The starting design is a 65-residue minibinder, largely helical, modelled against an RNA polymerase sigma-70 factor from an unclassified member of the Fulvivirgaceae, or possibly one domain of it. Every structure and binding effect described here is computed, not measured.

Target: MDNATDERLIIKLKRGKVTAFDSLFRKYSRKLYSFVFSYTGSHEDAEDITQEVFFRVWQNRHNINPELSFNAYIIVIARNLIFNLFRKRLQNNKYATYKRSAANTLNHTEDYIIFSELQQHSNMSVEKLPARCKQIFMLSRENGLSIKEIATQLNISPSTVENQINKALKLIRKDLGAKKMLAVMMIIASL

Starting design: MIKELLKFFKFPIPRKLFKKFRKKAKKRGLSEKDFAKVLAIWMADPDADEDYYDLALEEIIRSKQ

The two are predicted to dock like this:
Amino acid sequence: MDNATDERLIIKLKRGKVTAFDSLFRKYSRKLYSFVFSYTGSHEDAEDITQEVFFRVWQNRHNINPELSFNAYIIVIARNLIFNLFRKRLQNNKYATYKRSAANTLNHTEDYIIFSELQQHSNMSVEKLPARCKQIFMLSRENGLSIKEIATQLNISPSTVENQINKALKLIRKDLGAKKMLAVMMIIASL
Amino acid sequence: MIKELLKFFKFPIPRKLFKKFRKKAKKRGLSEKDFAKVLAIWMADPDADEDYYDLALEEIIRSKQ
């Protein structure tokens, strides 16, 4: 029901119907606010980014695909805005850090340390995988075996191998968490 | 460093899926830096599927305009 209702609202939104925009705002703004606050820890940031997301929804309304999840759409925009916010704050902190780094030489090293920690967390995430899932994942990633080769070696179906690899991916993403991906985005922004 | 980050993303993402994602980004003219941004957005949500990747791809493209 909600997805079908969202599809109808998006179609009306694409036609410029302000009442559809208001309905989507009322339905999603509080959840979006909470999502942003969970990253920023700031009510001002949560309010500003929530408003910016819905401004972009209106601005880009003609290009929204009504068949895709509206929730996913606004979350993607919000993640990008959060990344941009932290990128700008990193740039401002580089000025403040530059003043401190006249007594401290670690600014270049911080990016390398974050990348190194990310690799270590990824390896630890693999160690946490269920045994069969880990076995299949390691054959794929460390030994370079194809789905068919793993299936043959373990005497299981290719679809079972694929399912286990997809399970491993989901578990690793969950274990790494959104905060580590935010750190990755800040590294990307600094390049 | 972008190459190192792309190697990081290649590790957890199935090879077939990574190639598919890279092909989509390349077809749209994204740099390796912008492709890495799309991957980071996609990786940040453990429930994200290929539709979510497409949404992230469009958001990064739109942000460049």

The binder's first helix lays Leu5, Phe8 and Phe9 against a hydrophobic surface that includes target Phe115, Leu118 and Val184, while Phe11 reaches target Phe137 and Arg141. Its third helix covers target Met181, Met185 and Ile188, and the backbone around the following loop hydrogen-bonds to target Arg173. The fourth helix runs past target Ala72, Val76 and Asn80. Throughout, residues numbered above 65 are the target's, and the rest are the binder's unless stated otherwise.

## Mutant 1: F8I/P12L/D45N

Phe8 rests on target Phe115, Leu118 and Met181, Pro12 lies against Ile172, and the Asp45 backbone bonds to Arg173. The mutant ranks lower than the starting design. Ile8 trades Met181 for Gln119, and Leu12 and Asn45 only graze the target. Residues 42, 45 and 48 lose their backbone bonds to Arg173, with just Pro46 gaining one. This thinner network may explain the decline, though no single mutation can be blamed.

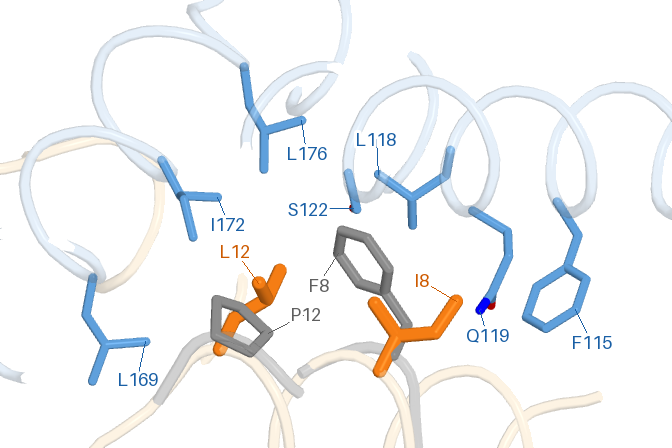
F8I and P12L near target Phe115, Leu118 and Ile172, with old side chains gray, new ones orange and target residues blue. Here and below, any dashes link polar atoms that lie close in one sampled model; the text goes by what most predictions agree on, which may be fewer bonds.

## Mutant 2: I2F/Y52H/A56K

Ile2 contacts target Leu191, Tyr52 covers Ala72 and Val76 while bonding to Arg79, and Ala56 brushes Val76. This mutant is expected to be a much weaker binder. It has no reliable pose, so the cause is uncertain, but shortening the tyrosine and placing a charge beside a valine could both contribute.

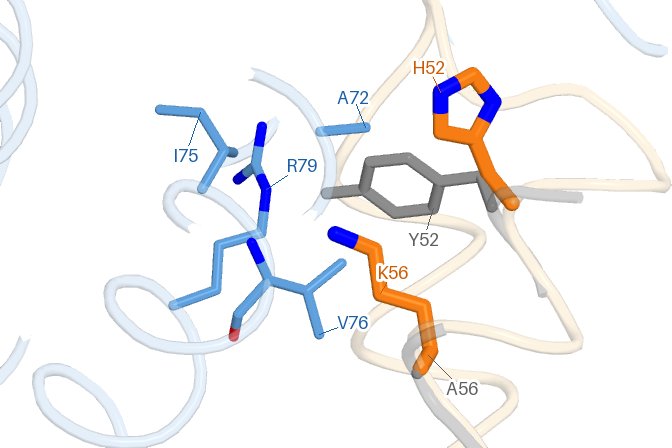
Y52H and A56K, overlaid on the earlier pose, with target Ala72, Val76 and Arg79.

## Mutant 3: L17V

Leu17, in the second helix, has no consistent contact with the target. With valine, the ranking is essentially unchanged and the leucine stays. Val17 is equally detached, which probably explains the tolerance.

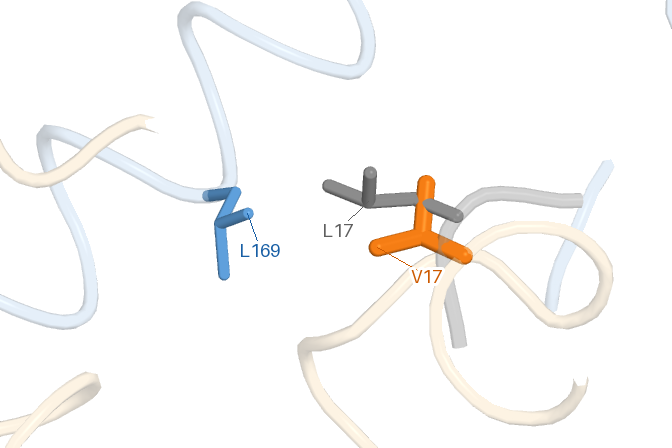
L17V with target Leu169.

## Mutant 4: L17M

The same leucine now becomes a longer, more flexible methionine. The mutant is about equal by the score and is not adopted. Met17 only skims target Leu169, suggesting that this position is peripheral.

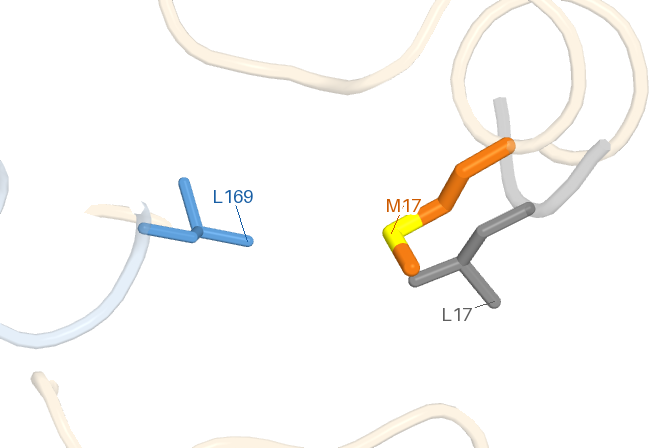
L17M with target Leu169.

## Mutant 5: A40M

Ala40, in the third helix, touches target Met185. The mutant is a better predicted binder and becomes the working design. Met40 reaches Phe83, Met181, Val184, Met185 and Ile188, and neighbouring Ile41 gains contacts with Val76, Arg79 and Asn80. The flexible nonpolar chain appears to fill a hydrophobic space that alanine leaves open.

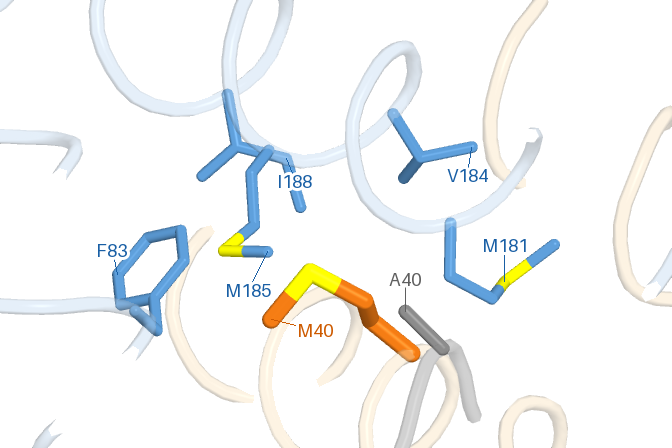
A40M among target Phe83, Met181, Val184, Met185 and Ile188.

## Mutant 6: I60Y

Ile60, in the fourth helix, makes only glancing contact with target Asn80. Tyrosine here ranks far lower than the working design. No dependable pose emerges, and the slight original contact does not explain so large an effect.

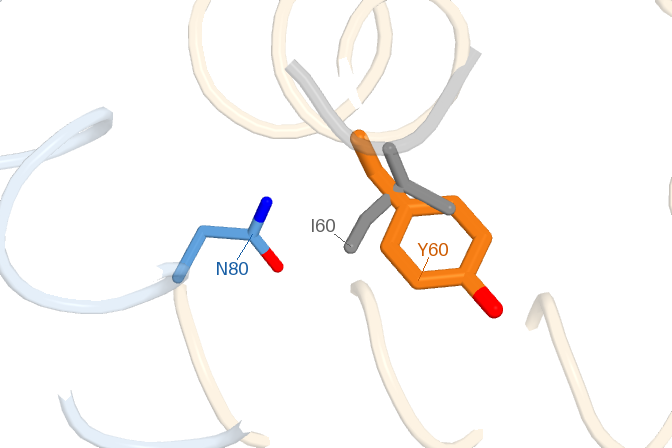
I60Y beside target Asn80.

## Mutant 7: F11R

Phe11 lies against target Val126, Phe137 and Arg141, and its backbone bonds to Arg141. The mutant is a much poorer predicted binder. The pose shifts, Arg11 merely brushes Leu169, and Met1 and Ile2 lose contacts with the target. In this sequence, arginine seems unable to take over the ring's anchoring role.

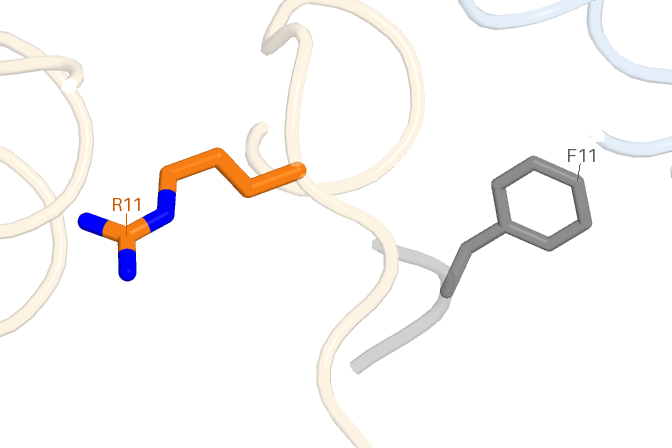
F11R, with the old binder overlaid on the new pose and no target residue close enough to draw.

## Mutant 8: L5E/R15N/D45E

Leu5 sits on target Phe115 and Ile188, Arg15 bonds to the backbone of Ser140, and Asp45 now only grazes Arg79. The combination is far inferior by the score and yields no trustworthy pose. A carboxylate on the hydrophobic face of the first helix is a plausible cause, but it is not tested alone.

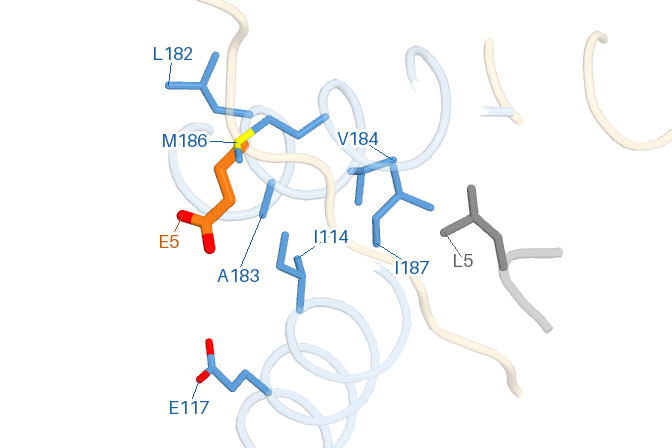
L5E, overlaid on the earlier pose, near target Ile114, Val184 and Ile187.

## Mutant 9: S63Q

Ser63, near the binder's C-terminus, hydrogen-bonds to target Asn80. Glutamine is expected to give a weaker binder. Gln63 keeps that bond and adds one to Asn84, while Ile41 loses Val76. The contacts offer no clear explanation, and an extra exposed hydrogen bond need not help.

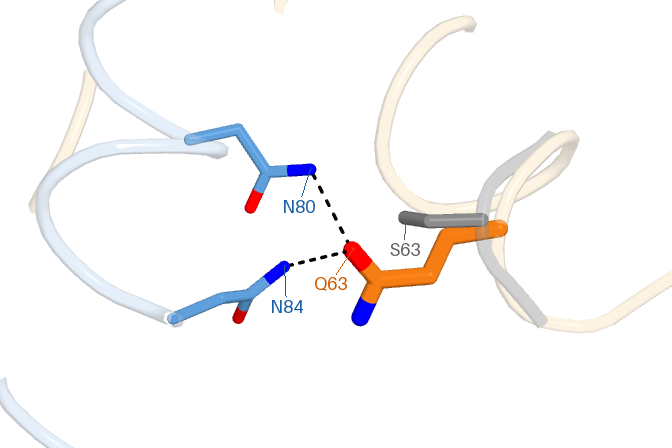
S63Q with target Asn80 and Asn84.

## Mutant 10: D45W

Asp45, in the loop after the third helix, lies at the fringe of target Arg79. The tryptophan mutant ranks far lower and cannot be placed with confidence. Aspartate may support the loop's shape or complement the nearby arginines, and a bulky indole could upset either role.

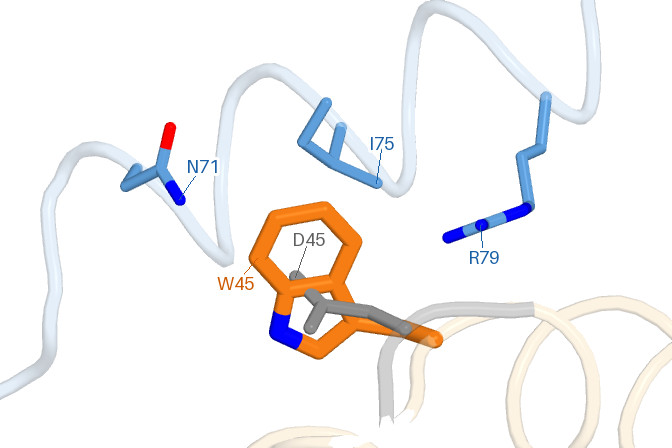
D45W near target Asn71, Ile75 and Arg79.

## Mutant 11: A36Y

Ala36, in the third helix, contacts target Ile188. The mutant is inferior by the score. Tyr36 gains no new partner, while Met1 loses Leu191, Leu5 exchanges Ile188 for Ile187, and Phe8 loses Phe115. The ring may be nudging the first helix out of place.

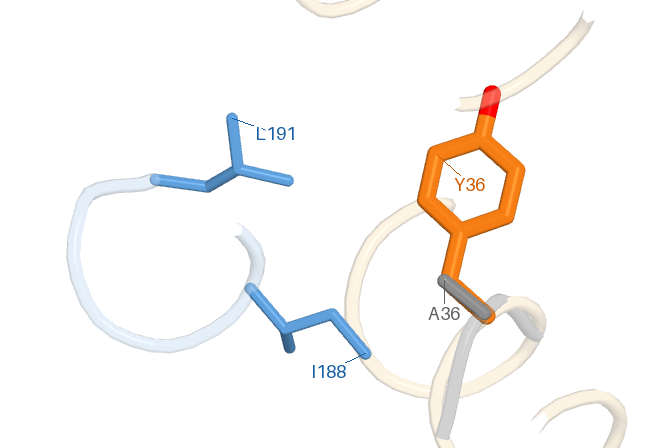
A36Y with target Ile188 and Leu191.

## Mutant 12: K37F/I41Q/P46M

Lys37 lies on target Phe83, close to the like charge of Arg87. Ile41 contacts Val76, Arg79 and Asn80, and Pro46 rests on Arg173 and Lys174. The mutant is expected to be a stronger binder, and all three mutations enter the working design.

Phe37 spreads across Arg79, Asn80, Phe83 and Ile188. Gln41 hydrogen-bonds to the Val76 backbone, and Met46 contacts Lys170 and Lys174 while its backbone bonds to Arg173. Relief of repulsion, broader packing and new hydrogen bonds could all contribute, and this mutant cannot separate them.

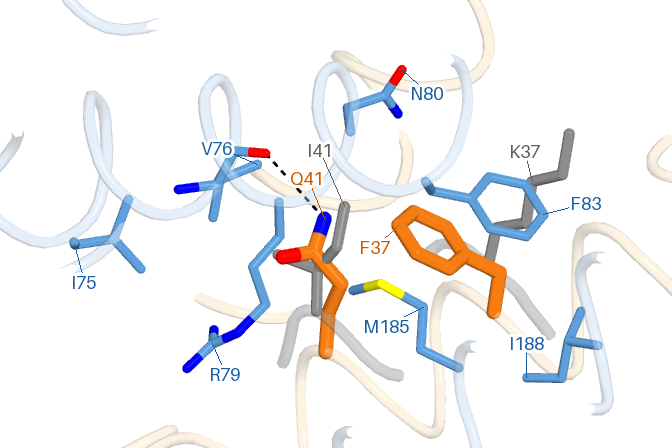
K37F and I41Q with target Val76, Arg79, Asn80, Phe83 and Ile188.

## Mutant 13: F11R/P12N/A36L

Phe11 now contacts target Ser122, Asn123, Val126 and Arg141. Pro12 grazes Phe137, Leu169 and Ile172, and Ala36 touches Ile188. The mutant ranks higher and becomes the working design.

Arg11 forms a salt bridge with Glu142 and a hydrogen bond with Asn123, and retains the backbone bond to Arg141. Asn12 makes little contact, Leu36 stays on Ile188, and Ile13 and Arg15 gain bonds to Arg141 and Ser140, respectively. The contrast with mutant 7 shows that arginine's effect depends on its context. Removing the adjacent proline may let it reach its polar partners, although Leu36 and the mutations from mutant 12 could also be responsible.

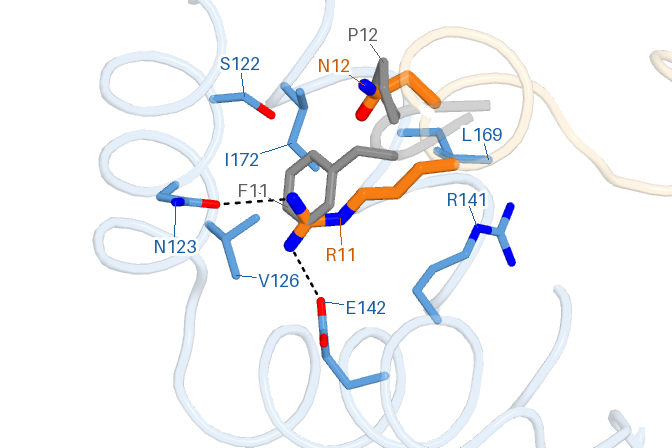
F11R and P12N near target Asn123, Arg141, Glu142 and Ile172.

## Mutant 14: L5V

Leu5 rests against target Phe115. Valine makes a poorer predicted binder. The contact survives, so the cause is not evident, though a shorter, β-branched side chain may fit less snugly and favor the helix less.

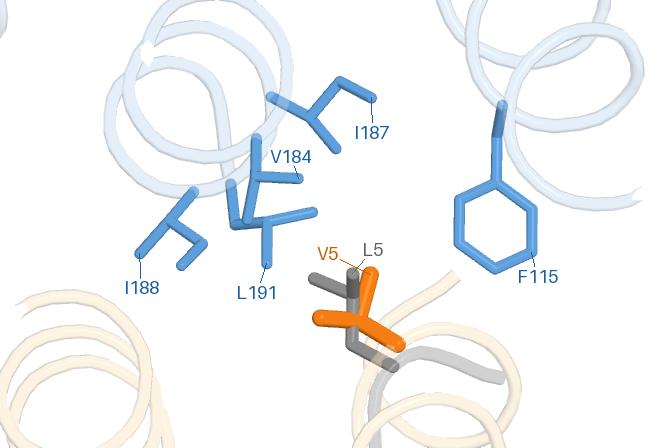
L5V near target Phe115, Val184, Ile187 and Ile188.

## Mutant 15: F8I/F37K/A44L

Phe8 contacts target Phe115, Leu118 and Leu176, Phe37 covers Arg79, Asn80, Phe83 and Met185, and Ala44 touches Met181. The mutant is expected to be a far weaker binder, and its pose is unreliable. Losing two interface rings may be too costly, and Leu44 could add crowding, but the effects are not separable.

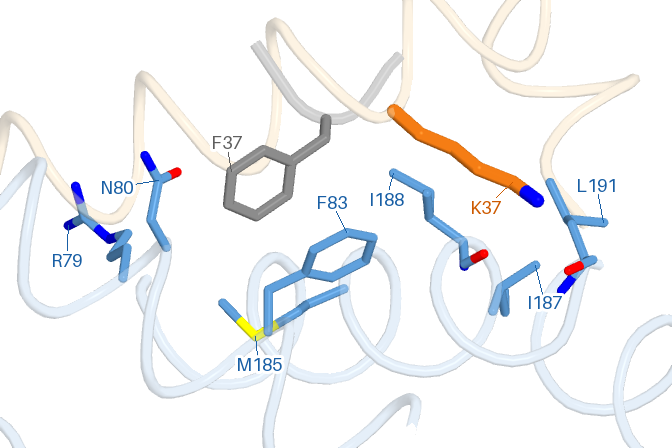
F37K, overlaid on the earlier pose, with target Arg79, Asn80, Phe83 and Met185.

## Mutant 16: M40A

Met40, lying on target Met181, Val184 and Met185, returns to alanine. The reversion ranks lower. Ala40 scarcely reaches these residues, and Phe37 loses Arg79. This agrees with mutant 5 and suggests that methionine still fills useful space in the altered interface.

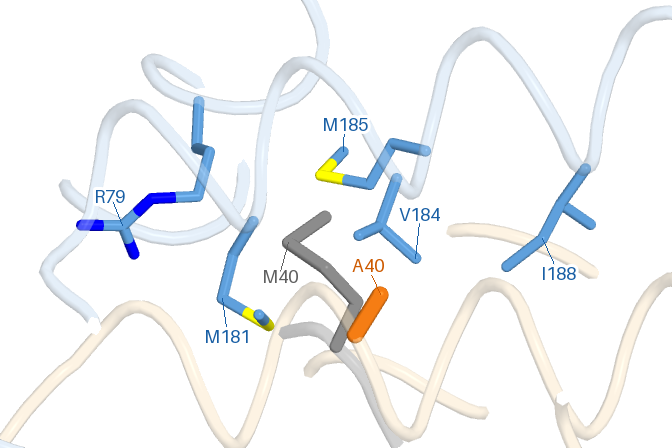
M40A with target Met181, Val184, Met185 and Ile188.

## Mutant 17: F37K

Phe37, against target Arg79, Asn80, Phe83 and Met185, reverts to lysine on its own. The mutant is inferior by the score. Lys37 keeps only Phe83 of those partners and again sits near Arg87. This isolates a benefit of phenylalanine, probably from broader packing and the absence of charge repulsion.

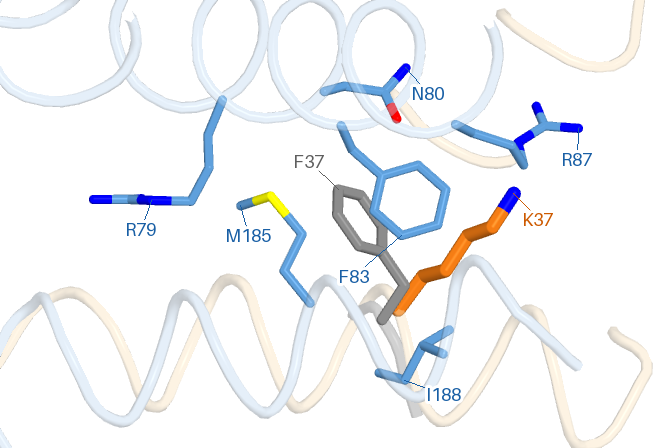
F37K with target Arg79, Phe83, Arg87 and Met185.

## What the predictions favor

The best design is mutant 13, which carries F11R/P12N/A36L/K37F/A40M/I41Q/P46M. It ranks far higher than the starting design, and its interface is modelled with confidence.

Final design: MIKELLKFFKRNIPRKLFKKFRKKAKKRGLSEKDFLFVLMQWMADMDADEDYYDLALEEIIRSKQ

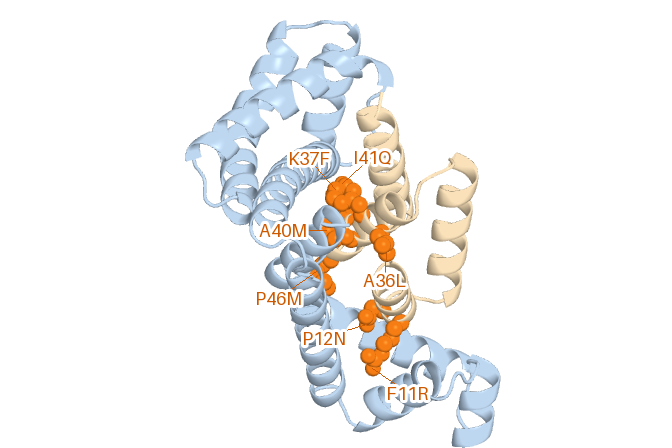
The final complex, with the target pale blue, the binder pale orange and side chains that differ from the start as orange spheres.

The predictions most clearly favor a long nonpolar side chain at binder position 40, facing target Met181, Val184 and Met185, and an aromatic ring at 37, against Arg79 and Phe83. On the first helix, leucine is preferred to valine at 5, and Phe8 is worth keeping on Phe115 and Leu118, although it is changed only in combination. The same caveat applies to Tyr52 on Ala72 and Val76.

Polar contacts surround this hydrophobic core. The best design retains backbone bonds to target Arg173 and places Gln41 by the Val76 backbone. Its Arg11 pairs with Glu142, but is favored only alongside other mutations. Position 17 tolerates both hydrophobic substitutes tried. The predictions disfavor lysine at 37 near target Arg87, tyrosine at 36 or 60, tryptophan at 45 and glutamine at 63, and more tentatively a charge at 5, on the hydrophobic face of the first helix.